# Mutational analysis of a nanobody designed against CutA

The target was the divalent-cation tolerance protein CutA from Myxococcota: MSEPGLRVLLCTAPAEVAPTLARQLLEARLIACANLLPGARALYWWEGELQDEEEVLMLMETPSERAAEAIAALEQAHPYEVPKILGLDPHAVNGPYLEWLRTVTRASAG

The starting binder was a 123-residue nanobody (VHH): QVQLVETGGGLVQAGGSLRLSCAASGSTSSLSRMGWFRQAPGKEREFVATIYFKNDGTYYADSVKGRFTISRDNGKNMVYLQMHSLKPEDTAIYYCAAWRNGGVLTSSSPDYWGQGTQVTVSS

Residues are numbered sequentially along each chain, not by an antibody scheme. All complexes were modelled, and the binding outcomes are predictions drawn from them rather than measurements.

The site on CutA combined strands (including Y44, W46 and Q51 to E55), helices (V17, T20, E75 to A77) and loops (including E16 and H78 to V82). At the start, binder R33 in CDR1 formed a salt bridge with target E16. In CDR2, Y52 and Y59 lay against target V17 and P79, while K54 and N55 hydrogen-bonded to the target backbone. In CDR3, L105 rested on target Y44 and Y80, and S108 bonded to target E53. Each mutant was compared with the best design so far, termed the reference.

## G102->R + T106->I + S108->R

For G102->R + T106->I + S108->R, the model expected binding to rise. Where glycine had only grazed target W46, R102 lay against the ring and hydrogen-bonded to target Y44 and Q51. I106 settled against target Y80, while R108 kept the backbone bond to target E53 but lost serine's side-chain bond. Binder Y52 also gained a bond to target E16. The reach of R102 plausibly helped, although no mutation was isolated. This mutant became the reference.

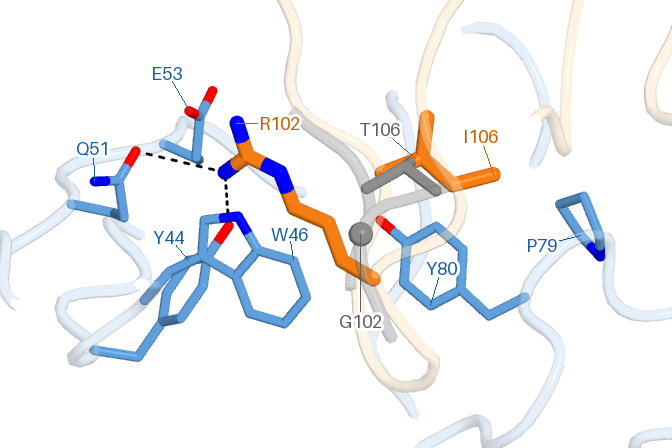
T106->I and G102->R near target Y44, W46, Q51 and Y80, with old side chains gray, new ones orange and target residues blue. Here and below, any dashes link polar atoms that lie close in one sampled model; only those that persist from model to model count as bonds in the text.

## R108->L

R108->L was a probable impairment to binding. Leucine touched target P14, E53, E54 and E55, and binder S109 gained a hydrogen bond to E53. However, the backbone bonds from position 108 to target E53 and from binder G103 to target V82 disappeared. Nonpolar contact along an acidic strand was apparently poor compensation, and R108 was retained.

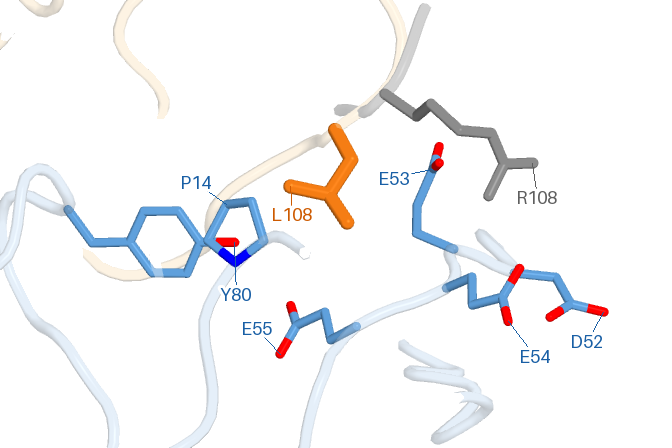
R108->L beside target P14 and D52 to E55.

## L105->M

In the prediction, L105->M appeared to boost binding. Methionine met the same target residues as leucine (Y44, E55 and Y80), so the contacts alone did not explain the gain. Its flexible, unbranched chain may have fitted the tyrosines better. M105 was carried forward.

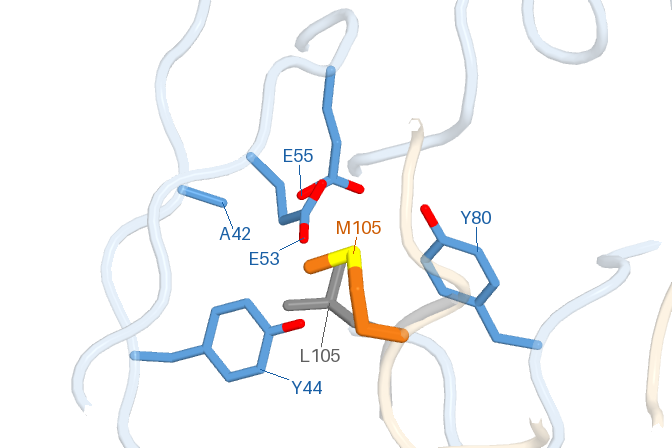
L105->M among target A42, Y44, E55 and Y80.

## R33->Y + G103->D

The computed result for R33->Y + G103->D was a large loss relative to the reference. The mutant could not be placed reliably on CutA. Previously, R33 had paired with target E16, and the G103 backbone had bonded to that of target E81 and V82. Removing the salt bridge or adding an acid near E81 could have been responsible. Neither mutation was kept.

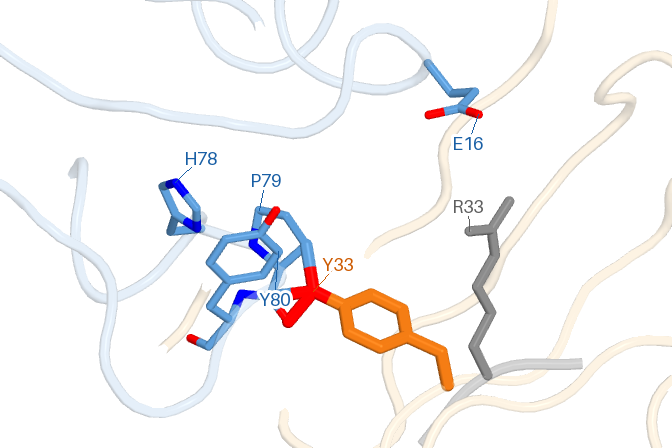
R33->Y near target E16, P79 and Y80.

## R102->K + S107->G

R102->K + S107->G gave a binder predicted to be looser than the reference. Lysine preserved arginine's contacts with target W46 and Q51 and its salt bridge to E53, but not the bond to Y44. Glycine gave up serine's hydrogen bond to target E53. Although binder M105 reached target A42, G103 lost its backbone pairing with the target, suggesting a shifted loop. The reference stood.

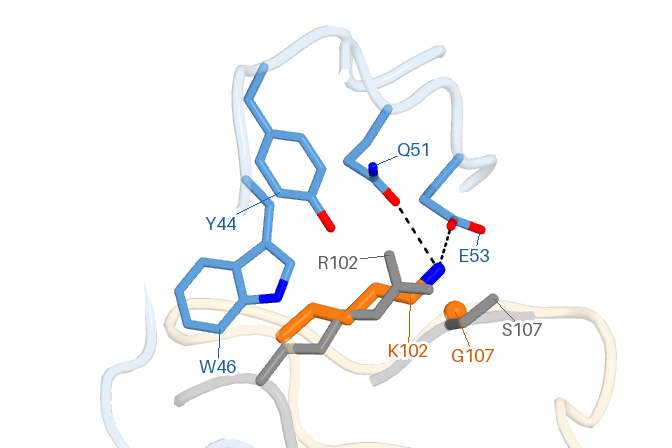
R102->K and S107->G with target Y44, W46, Q51 and E53.

## R102->Y

With R102->Y, binding was expected to fall sharply. Tyrosine still leaned on target W46 but made none of arginine's polar contacts with Y44, Q51 and E53. Binder G103 lost its backbone pairing, and M105 left target E55. New contacts from binder F47 to target E16 and binder S109 to target E53 evidently did not compensate, and arginine stayed.

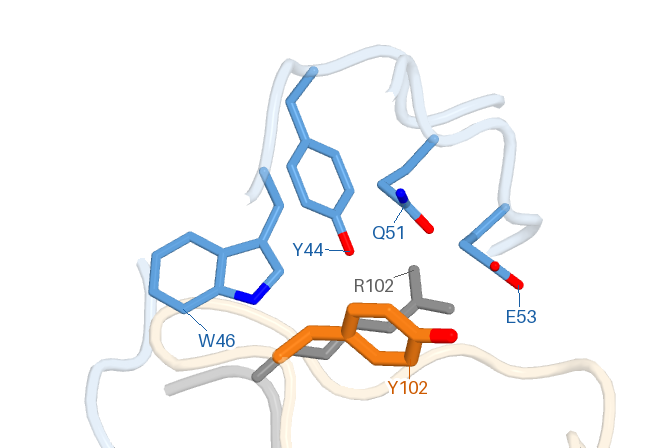
R102->Y with target Y44, W46, Q51 and E53.

## R100->G + S107->W

R100->G + S107->W was predicted to be a severe impairment. Glycine removed the salt bridge to target E47, and tryptophan exchanged serine's bond to target E53 for a backbone bond to Y80. The bonds from binder R102 to target Y44 and binder G103 to target E81 also broke. Lost charge, added bulk or both may have disturbed CDR3, and the pair was dropped.

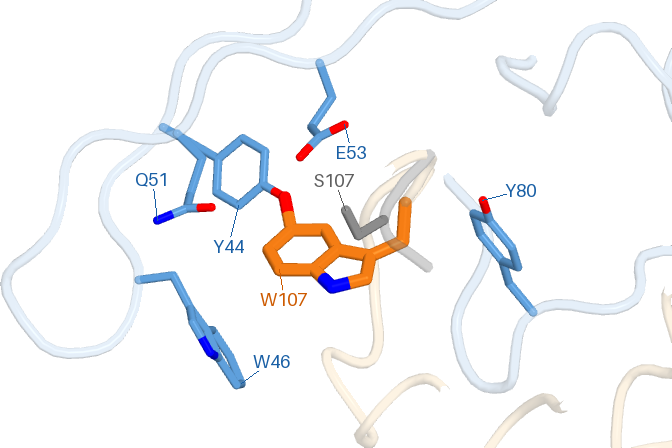
S107->W near target Y44, E53 and Y80.

## G103->D + I106->M

As modelled, G103->D + I106->M appeared to be neutral. Aspartate maintained the backbone pairing with target E81 and V82, methionine replaced isoleucine against target Y80, and binder M105 gained contact with target A42. The reference was unchanged. This tolerance of D103 pointed to R33->Y as the likelier cause of the loss with R33->Y + G103->D.

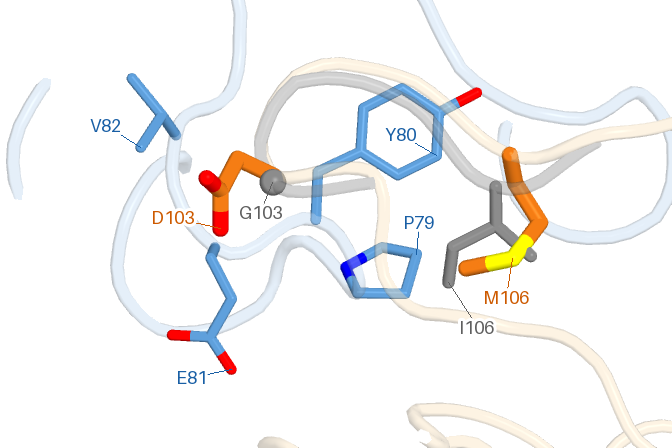
G103->D and I106->M beside target P79 to V82.

## R102->K + M105->H

Predicted binding for R102->K + M105->H showed a loss relative to the reference. Lysine again missed target Y44. Histidine touched target A42 and Y44 and hydrogen-bonded to E55, but lacked methionine's contact with Y80. Binder G103 lost its pairing, and binder K54 no longer touched target E81. Given the resemblance to the earlier lysine mutant, histidine's own effect was uncertain. Neither mutation was adopted.

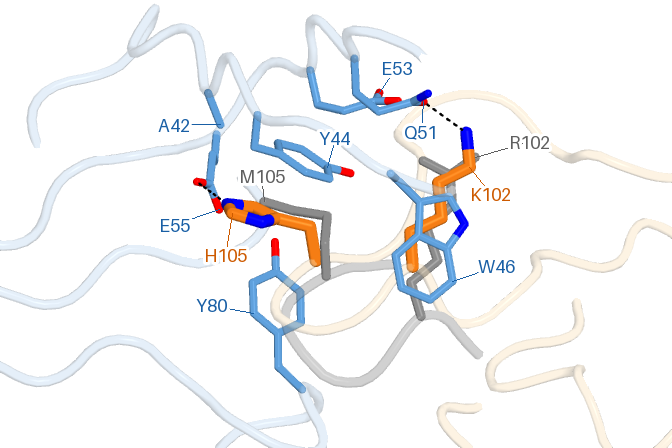
M105->H and R102->K among target Y44, W46, E55 and Y80.

## R102->F

R102->F produced a binder computed to be far looser than the reference. Phenylalanine kept contact with target W46 but could not reproduce the bonds to Y44, Q51 and E53. Together with the tyrosine mutant, this suggested that covering W46 was insufficient without a long, positive hydrogen-bond donor. R102 remained.

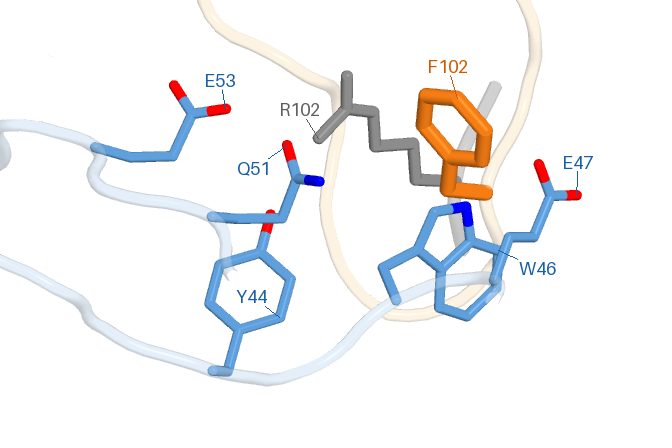
R102->F with target Y44, W46, Q51 and E53.

## I106->T + S109->R

For I106->T + S109->R, the model expected stronger binding. The restored threonine touched target P14 as well as Y80. Binder R108 took over from R102 in the salt bridge to target E53, while binder R100 and M105 gained contact with target W46 and A42, respectively. Position 109 had no stable partner before or after, so any benefit from arginine may have been longer-range attraction to the acidic site. This mutant became the reference.

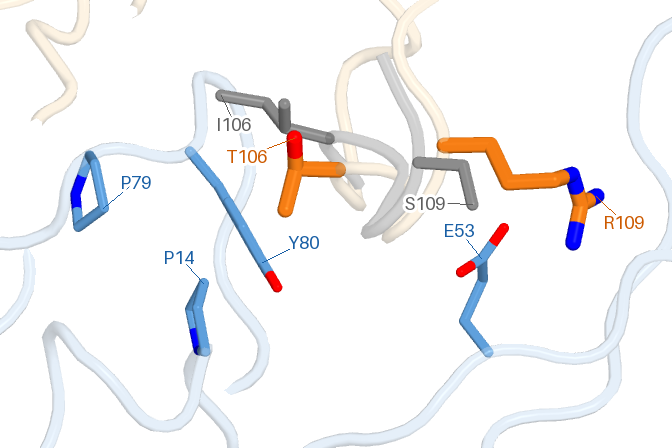
I106->T and S109->R with target P14, E53 and Y80.

## Y52->I + N55->R

Y52->I + N55->R was a probable impairment, and a large one. No dependable binding arrangement emerged. In the reference, Y52 had bonded to target E16 and covered V17 and P79, while N55 bonded to the backbone of target A77. Isoleucine lacks both ring and hydroxyl, and arginine is much longer than asparagine, so either could have disrupted CDR2. Both were discarded.

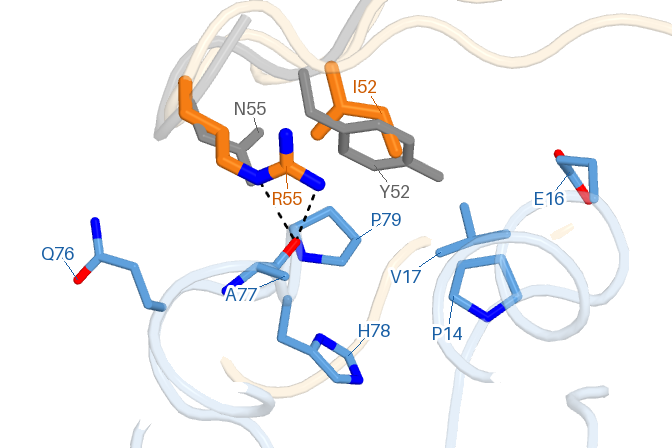
Y52->I and N55->R near target E16, V17, A77 and P79.

## K54->R + S107->R

In the calculation, K54->R + S107->R appeared to compromise binding. R54 kept lysine's bonds to the backbone of target E75, H78 and Y80 and added Q76, and binder N101 bonded to target E81. R107, however, touched target E53 without serine's hydrogen bond. Binder R102 lost its bonds to target Y44 and Q51, and M105 left target Y80. These CDR3 losses seemingly outweighed the additions, and the reference stood.

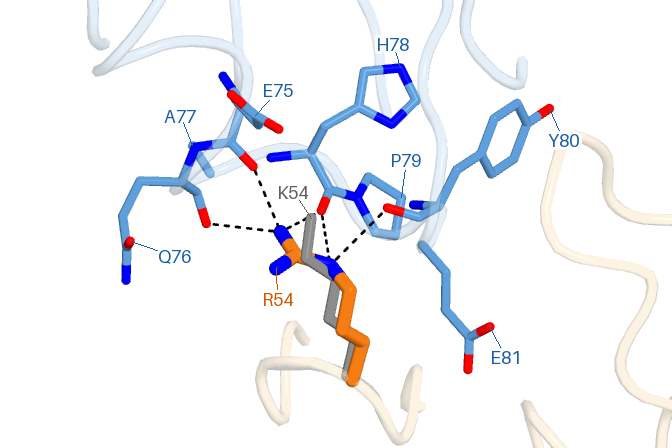
K54->R beside target E75 to E81.

## Y59->N

The predicted result for Y59->N was a large loss relative to the reference. Tyrosine had spanned target E16, V17 and T20, whereas asparagine reached only E16. Binder T106 also lost target P14. A small polar side chain probably could not replace the ring's coverage of this helix, and Y59 was retained.

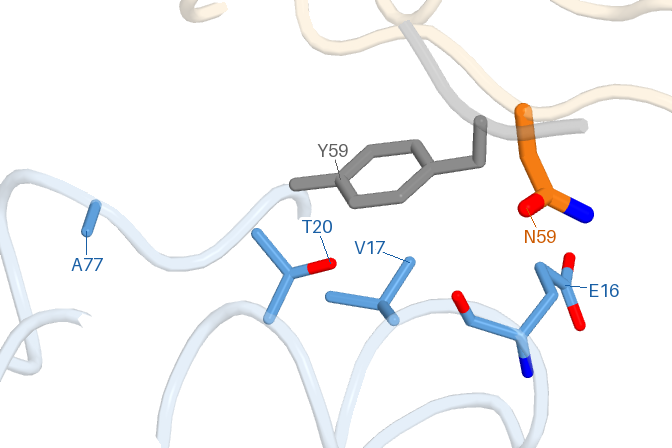
Y59->N against target E16, V17 and T20.

## R102->K + V104->P + M105->H

R102->K + V104->P + M105->H yielded a binder expected to be much looser than the reference. Proline touched target V82 as valine had, but K102 lacked the bond to target Y44, and H105 lost target A42 and Y80 while bonding to E55. Binder G103 was again unpaired. Proline may have added strain, although the reference had changed since the other two mutations were tried together. None was kept.

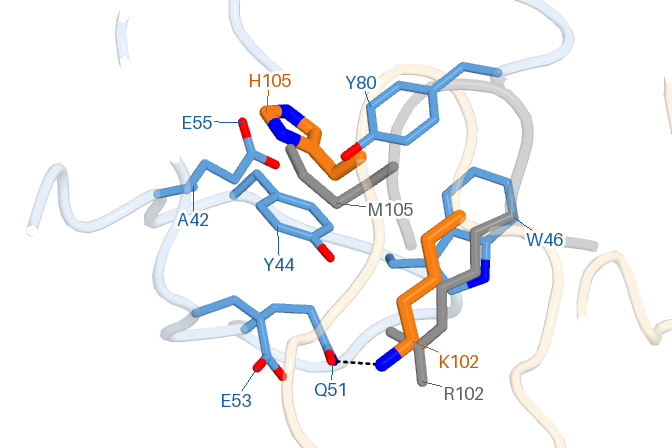
M105->H and R102->K near target A42, Y44, W46 and Y80.

## Y52->D + Y59->D

With Y52->D + Y59->D, modelled binding fell steeply. The binder's position on CutA became uncertain. Both tyrosines had contacted target E16 and V17, so the aspartates presumably removed nonpolar coverage while bringing negative charge near a glutamate. The tyrosines stayed.

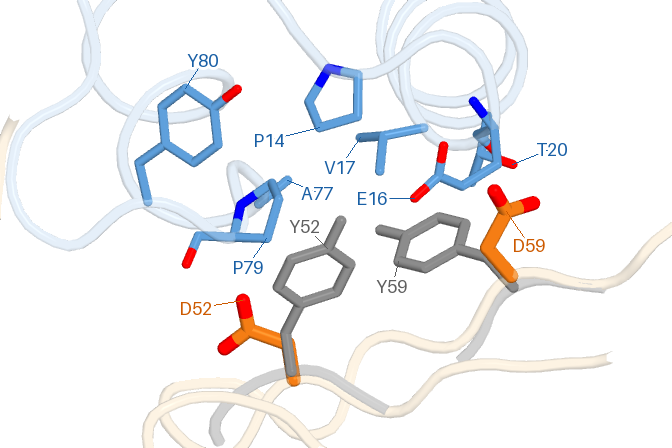
Y59->D and Y52->D laid onto the earlier design's pose, near target E16, V17, T20 and P79.

## Y52->R + T106->N

Y52->R + T106->N was predicted to be a major impairment. The model gave no trustworthy complex from which to read new contacts. The mutations removed the ring lying on target V17 and P79 and the threonine touching target P14 and Y80. Every mutant lacking binder Y52 fared this way, which implicated that residue, though it was never changed alone. The reference stood.

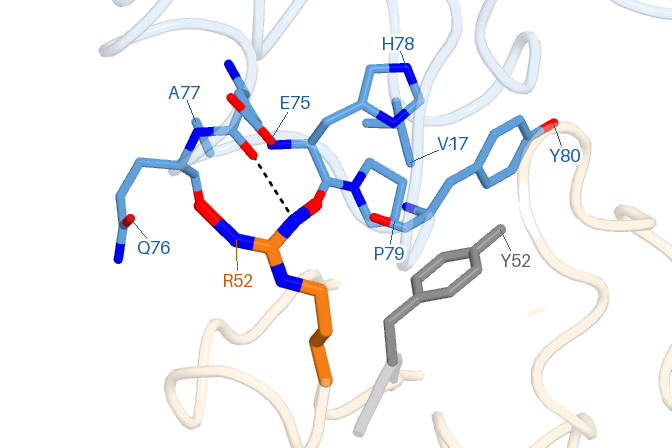
Y52->R near target V17 and E75 to Y80.

## The final design and the preferences of CutA

The best design was the reference established by I106->T + S109->R: QVQLVETGGGLVQAGGSLRLSCAASGSTSSLSRMGWFRQAPGKEREFVATIYFKNDGTYYADSVKGRFTISRDNGKNMVYLQMHSLKPEDTAIYYCAAWRNRGVMTSRRPDYWGQGTQVTVSS

It differed from the start by G102->R + L105->M + S108->R + S109->R, all in CDR3, and was predicted to bind far better, through a confidently modelled interface.

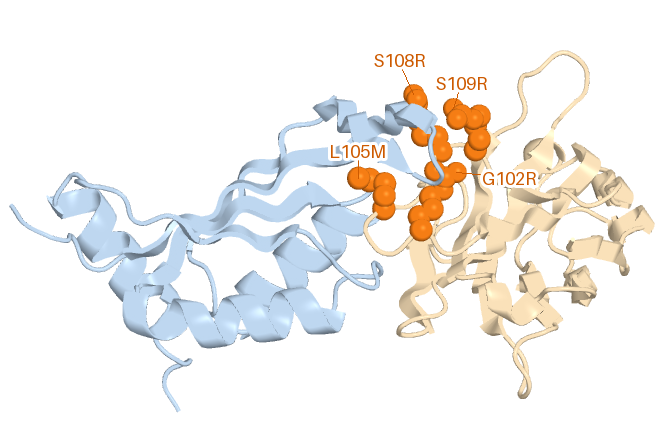
The final complex, with the target pale blue, the binder pale orange and side chains that differ from the start as orange spheres.

Around target E16, V17 and P79, the predictions favored keeping the binder's original residues: R33 for its salt bridge, tyrosines at 52 and 59 for broad coverage, and K54 and N55 for bonds to the target backbone.

Along the acidic strands, they favored an arginine-rich CDR3, with R100 meeting target E47, R108 meeting target E53, and R102 engaging target Y44, W46 and Q51 together. Methionine suited binder position 105, and small hydroxyl side chains suited 106 and 107. Position 103 contributed through its backbone and appeared to tolerate aspartate.

The predictions disfavored aromatic residues at binder position 102, and probably lysine there, as well as leucine at 108, replacement of the CDR2 tyrosines, and changes that broke the backbone pairing with target E81 and V82.